# Substitutions in a minibinder against a Marinomonas diguanylate cyclase

Target, a diguanylate cyclase from Marinomonas: MQKFDFQEFVTALDAGQQAHLEWSRRILRCTVLRSFPDDDVMHNDAHHLCQFGQFLAQHLITFTSINAEQTQRLVTVHQQMHDTIRNLARPISQGLAGNIEDLEHFERCQAELIDHLAYFKTQAIYHYTQIDNLTGLPLRQRLIQEFRGQQQQCSGALALMFIDVDHFKSINDLYGHNMGDTVLQQLVLRIHDVLNIDQSMYRYGGEEFIIMLCAAQVKQAEALAELIRHTVYHTPIVHQDDATIQISVTIGVALARHQEPLVSVIERADKAMYYGKQHGRNRVINADHITLENKS

Starting binder: SMYKEILKLLRRYFSSEFDEEQLEKIAVLIENSGVSSEEALKLIEEAGKEGTEDSMFELLRFLQRNEKKRKLSKSFFSLFS

Here is the predicted structure of the unmutated complex.
Amino acid sequence: MQKFDFQEFVTALDAGQQAHLEWSRRILRCTVLRSFPDDDVMHNDAHHLCQFGQFLAQHLITFTSINAEQTQRLVTVHQQMHDTIRNLARPISQGLAGNIEDLEHFERCQAELIDHLAYFKTQAIYHYTQIDNLTGLPLRQRLIQEFRGQQQQCSGALALMFIDVDHFKSINDLYGHNMGDTVLQQLVLRIHDVLNIDQSMYRYGGEEFIIMLCAAQVKQAEALAELIRHTVYHTPIVHQDDATIQISVTIGVALARHQEPLVSVIERADKAMYYGKQHGRNRVINADHITLENKS
Amino acid sequence: SMYKEILKLLRRYFSSEFDEEQLEKIAVLIENSGVSSEEALKLIEEAGKEGTEDSMFELLRFLQRNEKKRKLSKSFFSLFS
């Protein structure tokens, strides 16, 4: 989710919440005035036709990426609220007494809908404050929050890749920091192009990135790391229409052991990456395949 | 097995470009790419027509992009069924 898309998303959530709070007011008017609500309420497909329903459909991937189960419940309760208000309003508009069970059902649906909207707004704000403005990537704190859950969900082996841009200081020294920022932005786009939706990338430091994935075995993570390295090396950074800069990355790969804390996995991947930098850069090193000698 | 069939074709078309350890790692990545055995072998044969390092990495990028599209479509569809 891009930064301006985030602000638009939260604004639309607020508008949706406000619109559905107004439905209680509209039902009160129907009761007092003994009148039909407008067609936007009474239409059988009102949940698809209302502005929030269209917003929900347009941003379904964003809602799902935040929480798939809560998105399904939001879709369901939104439709139920529209259905319930029609059931409540119909006898009243015909001059008959309303049904208390219908009123109580509407109140429950409205309360649940508002709770879901508040949940998604809170999650959207939370994700925004943990997003790197330059690259759009989540920061290290989000990695910390997500690691334990991924360790529990992964049926194979949870792998971390520690990625560092080779000679990044030299790029900044030669071309300036604005060009260094462009390098990081294009690097992220190239890596994202070859990642699956469930393979997460984080900005860990200035030029350091972490990828977390559930792999069937370490060989899968190693092959993906090599694909990343190769893609970055063979897709030059474009800084003007007619000029390019070739960059490379060095990648350390570590498999999380059973109940191993995140800091330990990162340390092993970082040491492997550092070993790769000392042995020529532009390479992938498996943490389990190095021997760390303290003395020569 | 799917792994063994994949590795056999990789050896046939790419052994001049990659050593055995590299081909084994690539075979695991392809096996876990979410495509059927038949589709994987067909795609390897197509990349094998050129049989270069570049054709291998184009195949791997293609498989990653396709798996992403498939997972996005599956997630989207499940919300409406």
């Amino acid at each position: 989710m891009q930064k301006f898309d985030f602000q638009e998303f939260v604004t639309a959530l607020d508008a949706g919440q406000q619109a559905h709070l107004e439905w209680s007011r509209r039902i009160l008017r129907c009761t007092v005035l003994r009148s039909f609500p407008d067609d936007d309420v009474m239409h059988n497909d009102a949940h698809h036709l209302c502005q929030f329903g269209q917003f929900l459909a347009q941003h379904l991937i964003t809602f799902t990426s935040i929480n798939a189960e809560q998105t399904q419940r939001l879709v369901t309760v939104h439709q139920q609220m529209h259905d319930t208000i029609r059931n409540l309003a119909r006898p009243i508009s015909q001059g008959l007494a309303g049904n208390i069970e219908d009123l109580e059902h509407f109140e429950r649906c409205q309360a649940e809908l508002i709770d879901h909207l508040a949940y998604f707004k809170t999650q959207a704000i939370y994700h925004y404050t943990q997003i790197d403005n330059l690259t759009g990537l989540p920061l290290r704190q989000r990695l910390i929050q997500e690691f334990r859950g991924q360790q529990q969900q992964c049926s194979g082996a949870l792998a971390l890749m520690f990625i560092d841009v080779d000679h990044f200081k030299s790029i900044n020294d030669l071309y300036g920091h604005n060009m260094g920022d462009t390098v990081l932005q294009q690097l992220v786009l190239r890596i994202h192009d070859v990642l699956n939706i469930d393979q997460s990338m984080y900005r860990y430091g200035g030029e350091e990135f972490i990828i977390m994935l559930c792999a069937a075995q370490v060989k899968q993570a190693e092959a993906l790391a090599e694909l990343i390295r190769h893609t970055v090396y063979h897709t030059p950074i474009v800084h003007q229409d007619d000029a390019t800069i070739q960059i490379s990355v060095t990648i350390g790969v570590a498999l999380a052991r059973h109940q191993e804390p995140l800091v330990s996995v990162i340390e092993r991947a970082d040491k492997a990456m550092y070993y790769g930098k000392q042995h020529g850069r532009n390479r992938v090193i498996n943490a389990d395949h190095i021997t760390l000698e303290n003395k020569s | 097995s799917m792994y063994k069939e994949i590795l056999k074709l990789l050896r046939r078309y790419f052994s001049s470009e990659f050593d055995e350890e590299q081909l084994e790692k690539i075979a695991v990545l392809i096996e876990n790419s979410g495509v059927s055995s038949e589709e994987a072998l067909k795609l390897i044969e197509e990349a094998g027509k050129e049989g270069t390092e570049d054709s291998m990495f184009e195949l791997l990028r293609f498989l990653q992009r396709n798996e992403k599209k498939r997972k996005l479509s599956k997630s989207f569809f499940s919300l409406f069924s």

All structures and binding outcomes described here are predictions, and none was checked by experiment.

## Round 1: R65H and L79F

Binder Arg65, in helix 4, formed a salt bridge with target Asp193, and Leu79, in the terminal loop, rested against target Thr64. With both replaced, computed binding went down, and the variant could not be placed reliably. A shorter, mostly neutral histidine would be unlikely to keep the salt bridge, but the two substitutions were not separated.

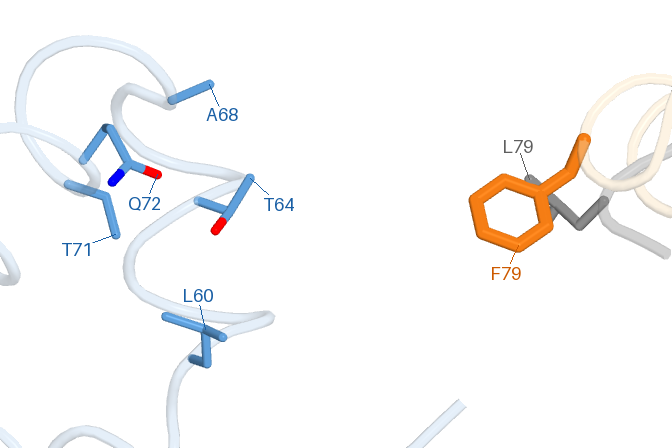
L79F with target Leu60, Thr64 and Ala68, showing the old side chain in gray, the new one in orange and target residues in blue. In every panel, a dashed line is a polar contact in that particular model; the text goes by what most predictions agree on, which may be fewer bonds.

## Round 2: L29N

Leu29, in binder helix 2, lay against target Ala223 and Leu224. Asparagine sent computed binding down sharply and left no dependable binding position. These nonpolar side chains offer an amide no hydrogen-bond partner, which probably made it costly to bury.

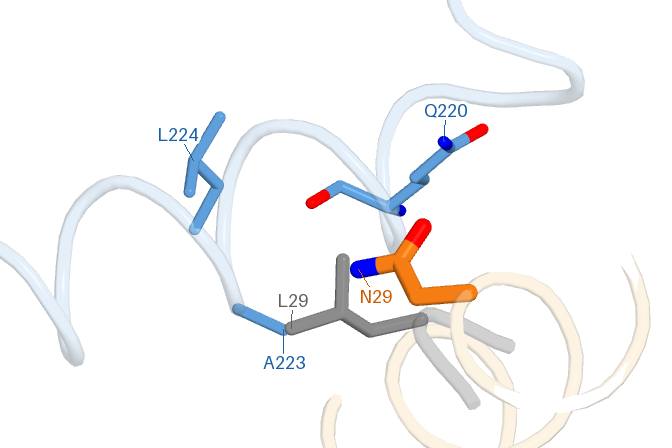
L29N overlaid on the incumbent's pose, with target Gln220, Ala223 and Leu224.

## Round 3: F57H and L72D

In binder helix 4, Phe57 contacted target Glu226, Leu227 and His230, while Leu72 met target Ile197. Computed binding fell steeply, and the docking became uncertain. Histidine is smaller and more polar than phenylalanine, and aspartate would bring a negative charge to Ile197, next to the acidic Asp198. Either could have been responsible.

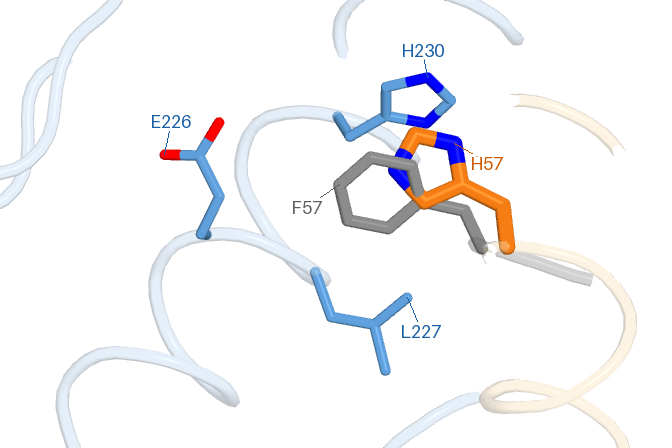
F57H superimposed on the incumbent's pose, with target Glu226, Leu227 and His230.

## Round 4: K25L

Binder Lys25, in helix 2, lay along target Lys219 and Glu222 and formed a salt bridge with the latter. The substitution lowered computed binding. Leucine still touched both residues but could not pair with the glutamate, suggesting that the charge mattered. Helix 4 also lost contacts, between binder Phe57, Arg61 and Gln64 and target Glu226, Leu227 and Leu224, respectively.

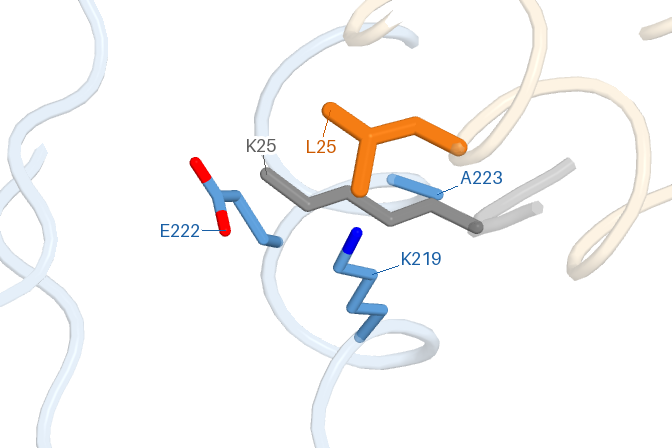
K25L with target Lys219, Glu222 and Ala223.

## Round 5: L60V

Leu60, in binder helix 4, sat against target Leu227. With valine, computed binding went far down and no trustworthy complex emerged. Valine is also hydrophobic, but it is shorter and branches next to the backbone, so it may have failed to reach Leu227 or suited the helix less well.

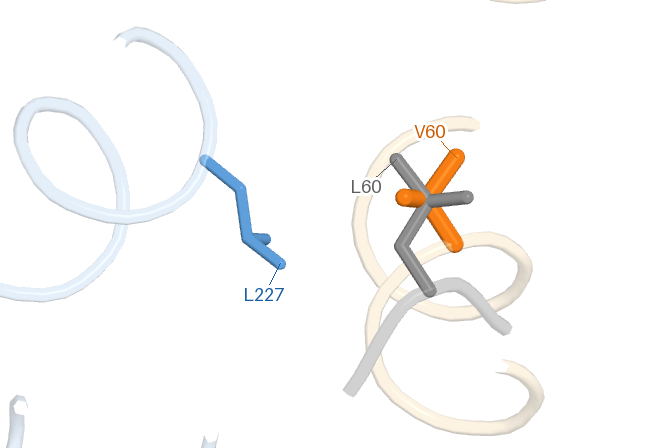
L60V with target Leu227.

## Round 6: V28P, R65T and F76L

Binder Val28, in helix 2, contacted target Gln217, Lys219 and Gln220. Arg65 paired with target Asp193, and Phe76, late in helix 4, only grazed target Ile61. A large drop in computed binding followed, with no settled orientation. Proline tends to disrupt helices and threonine cannot form a salt bridge, although neither effect was isolated.

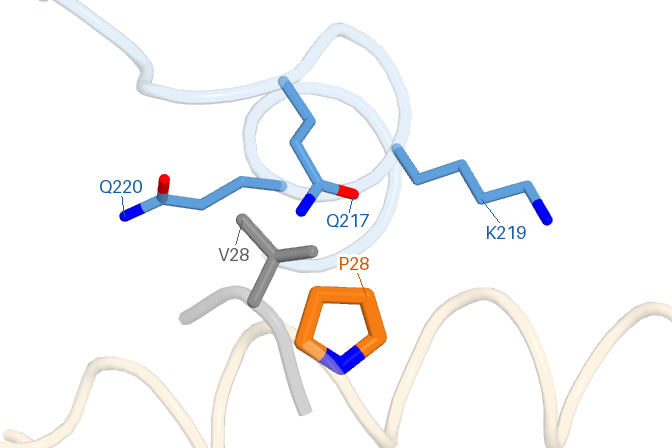
V28P with target Gln217, Lys219 and Gln220.

## Round 7: K68S

From helix 4, binder Lys68 hydrogen-bonded to the backbone of target His192 and Leu195. It also lay against target Asn196 and bonded to it through its own backbone. Computed binding declined, and the binder's placement became doubtful. Serine was presumably too short to reach the backbone carbonyls where this target helix gives way to a loop.

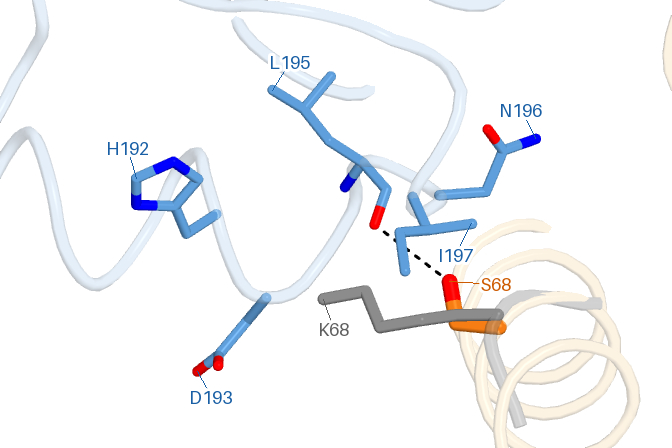
K68S with target His192, Leu195 and Asn196.

## Round 8: R61S, K68E and L79Q

Binder Arg61, in helix 4, lay across target Val194 and Leu227 and hydrogen-bonded to Thr231. Lys68 engaged the target backbone at His192 and Leu195, and Leu79 touched target Thr64. Together the substitutions drove computed binding down heavily, leaving no reliable pose. Serine lacks arginine's reach, and glutamate cannot donate hydrogen bonds to carbonyls, but each substitution's share was unknown.

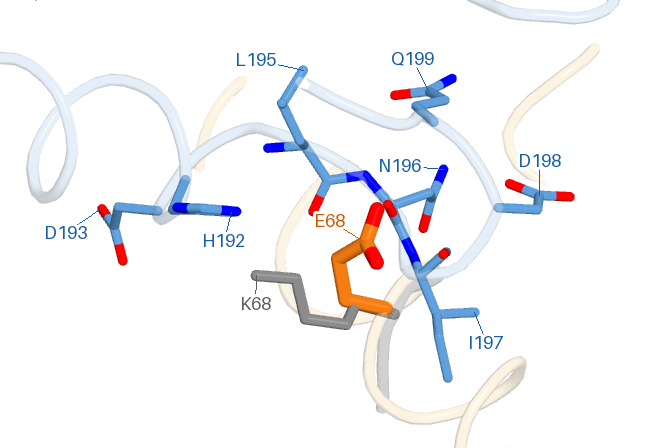
K68E overlaid on the incumbent's pose, with target His192, Asp193, Leu195, Asn196 and Asp198.

## Round 9: N32D

Asn32, in binder helix 2, rested on target Gln220. Computed binding went down markedly, and the complex could not be modelled with confidence. Aspartate is nearly the same size, so the likely cause was its charge or the loss of the amide donor. The original contact alone did not explain so large an effect.

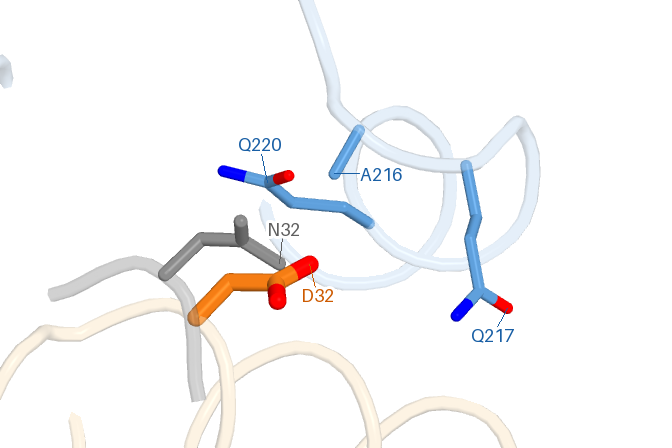
N32D with target Ala216, Gln217 and Gln220.

## Round 10: L29I, R61I and S75N

Binder Leu29 covered target Ala223 and Leu224, and Arg61 spanned target Val194, Leu227 and Thr231. Ser75, in helix 4, had no persistent target contact. The combination gave much lower computed binding and no credible pose. Isoleucine would change the hydrophobic shape at position 29 and remove the hydrogen bond at 61, and either might have contributed.

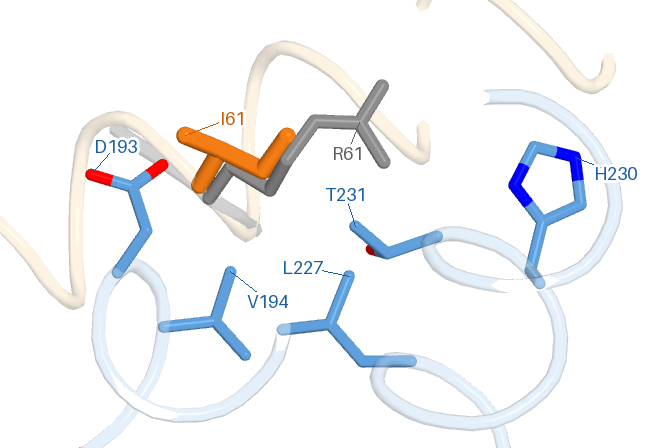
R61I superimposed on the incumbent's pose, with target Val194, Leu227 and Thr231.

## Round 11: F57Y

The ring of binder Phe57 lay against target Glu226, Leu227 and His230. Computed binding went up, and the variant became the incumbent. Tyrosine met the same residues and formed no new hydrogen bond at this stage, so the contacts did not explain the gain. A full-sized ring with a polar tip may suit this partly polar surface.

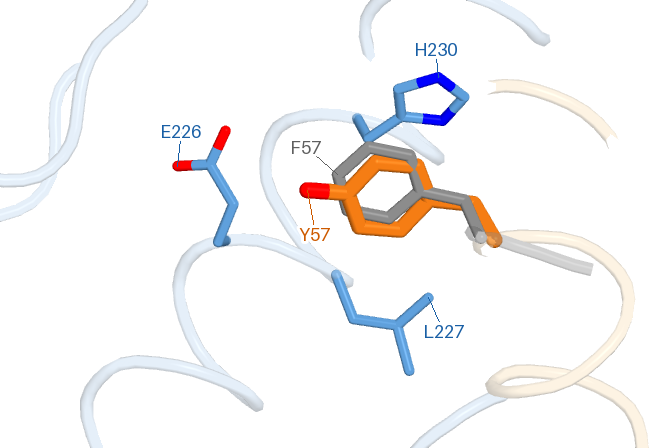
F57Y with target Glu226, Leu227 and His230.

## Round 12: R61I

In the incumbent, binder Arg61 touched target Val194, Leu227 and Thr231 and hydrogen-bonded to the threonine. Isoleucine brought computed binding down, so arginine stayed. The new side chain kept Val194 and Leu227 but lost Thr231, while binder Lys71 gained contact with target Asn196. Arginine probably served twice, with its aliphatic stem on the hydrophobic residues and its polar tip on Thr231.

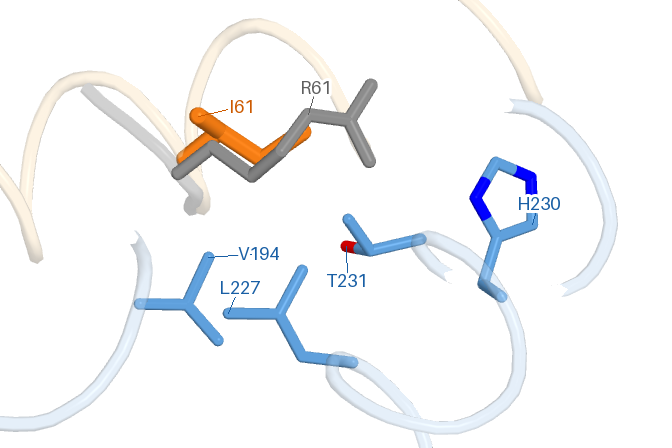
R61I with target Val194, Leu227, His230 and Thr231.

## Round 13: N32D, L60I and R61L

Binder Asn32 met target Gln220, Leu60 met target Leu227, and Arg61 reached target Val194, Leu227 and Thr231. Computed binding dropped far below the incumbent's, with no well-defined pose. N32D had caused a similar fall by itself in round 9 and may have sufficed here, so little could be concluded about the other two substitutions.

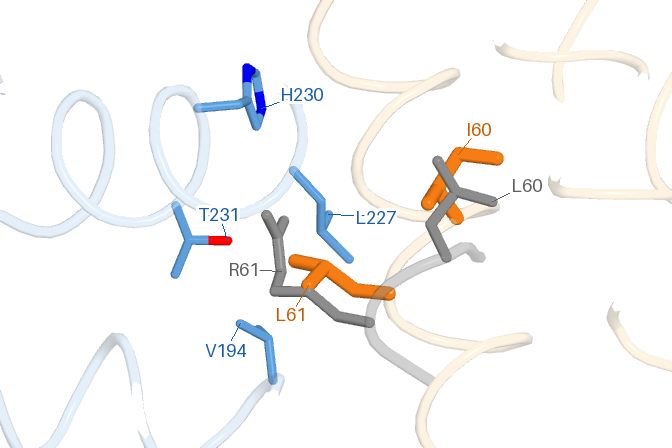
R61L and L60I with target Val194, Leu227, His230 and Thr231.

## Round 14: Q64M

Gln64, in binder helix 4, lay against target Val194 and hydrogen-bonded to its backbone. Methionine raised computed binding and was carried forward. It kept the side-chain contact with Val194 but gave up the hydrogen bond. Elsewhere, binder Lys71 gained target Asn196, Arg61 lost target Leu227, and Lys68 lost its backbone bond to Asn196. The contacts gave no clear explanation, but a flexible nonpolar chain plausibly fitted better than an amide near target Val194, Leu224 and Leu227.

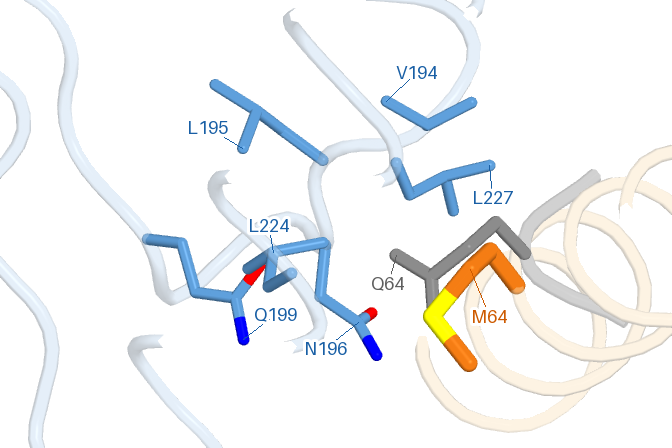
Q64M with target Val194, Leu195, Leu224 and Leu227.

## Round 15: K68R and F77G

Binder Lys68 hydrogen-bonded to the backbone of target His192 and Leu195, whereas Phe77, in the terminal loop, made no lasting target contact. Computed binding rose, and both substitutions entered the incumbent. Arg68 kept those bonds, added one to the backbone of target Asp193, and lay against Asp193, Asn196 and Ile197. Gly77 likewise made no lasting contact. A guanidinium group can serve several carbonyls at once, which would fit the losses with serine and glutamate, but K68R was never tried alone.

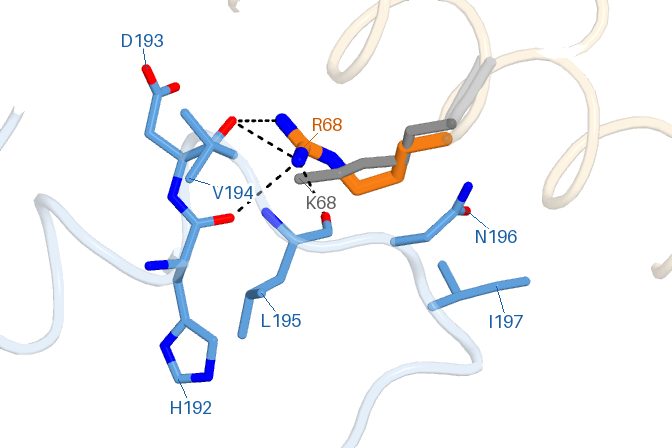
K68R with target His192, Asp193, Leu195, Asn196 and Ile197.

## Round 16: I26F, V28A and S75R

In binder helix 2, Ile26 only brushed target Ala223, and Val28 contacted target Gln217, Lys219 and Gln220. Ser75 by now lay just within reach of target Ile197. The three substitutions moved computed binding up and were all retained.

Phe26 reached target Glu226, Ala28 kept valine's partners, and Arg75 remained marginal. Binder Glu24 gained packing against target Lys219, Lys25 against Ala223, and Tyr57 formed a hydrogen bond to Glu226, while binder Glu53 lost target His230. A smaller residue at 28 and a larger one at 26 may have seated helix 2 more closely, though no substitution could be credited individually.

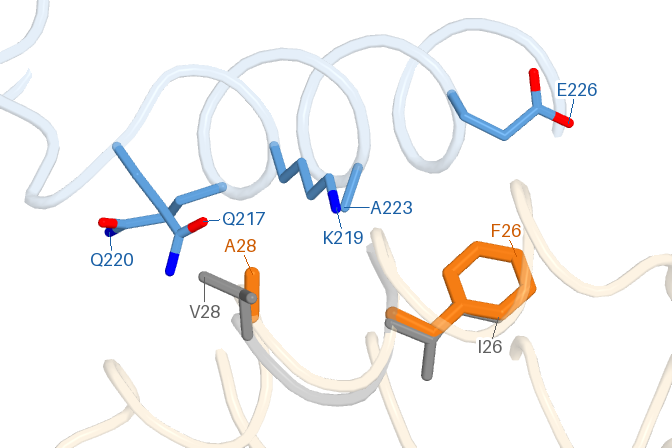
V28A and I26F with target Gln217, Lys219, Gln220, Ala223 and Glu226.

## Round 17: E50D

Glu50, in binder helix 3, had no consistent contact with the target. Computed binding was essentially unchanged, and the incumbent stood. Aspartate also stayed off the interface and preserved the charge, which probably explains the small effect, although binder Met64 lost a contact with target Leu224.

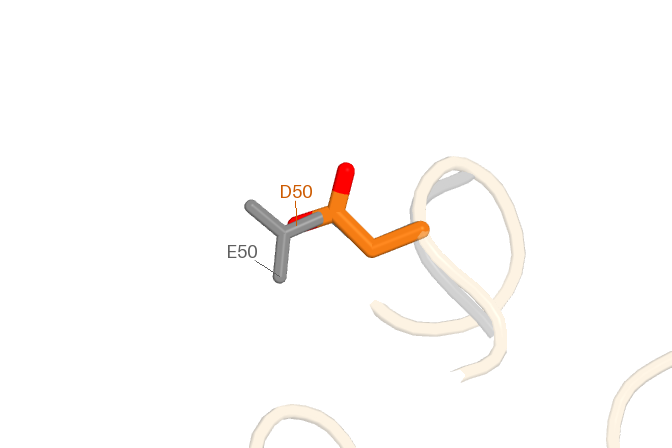
E50D, with no target residue near enough to be drawn.

## The resulting design

The best design came from round 16 and carried I26F, V28A, F57Y, Q64M, K68R, S75R and F77G. Its computed binding was far above that of the starting binder, and its interface was predicted with confidence.

Final binder: SMYKEILKLLRRYFSSEFDEEQLEKFAALIENSGVSSEEALKLIEEAGKEGTEDSMYELLRFLMRNERKRKLSKRFGSLFS

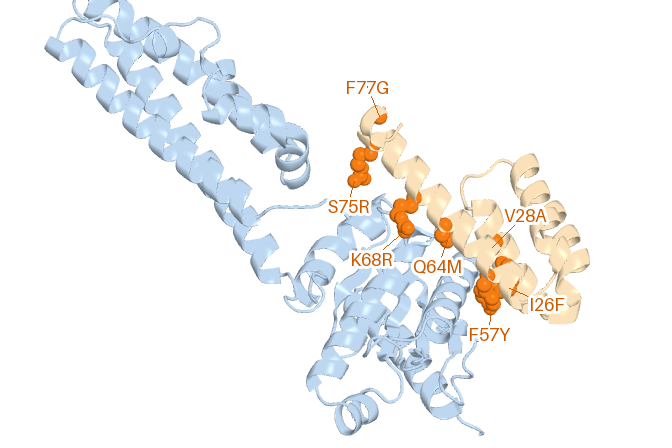
The final complex, with the target in pale blue, the binder in pale orange and side chains that differ from the start as orange spheres.

## What the predictions favored

The predictions favored a hydrophobic center built from binder helices 2 and 4. Leu29 covered target Ala223 and Leu224, Leu60 met Leu227, and Met64 contacted Val194 and Leu224. Tyrosine was preferred at binder position 57, against target Glu226, Leu227 and His230. Phe26 and Ala28 suited helix 2, though they were assessed only together with S75R.

Around this center, the models favored long charged side chains with specific partners. Binder Lys25 paired with target Glu222, Arg61 reached Thr231, and position 68 called for a long positive donor, probably best arginine, toward the backbone of His192, Asp193 and Leu195. Other binder contacts persisted without being tested singly: Glu24 with target Lys219, Arg65 with Asp193, Glu67 with Asn196, Lys71 with Asp198, and Leu72 with Ile197.

The clearest changes to avoid, each predicted to weaken binding on its own, were a polar amide at binder position 29, aspartate at 32, valine at 60, and shorter, uncharged replacements at 25, 61 and 68. Proline at 28 and aspartate at 72 were chemically suspect as well, but appeared only in combinations.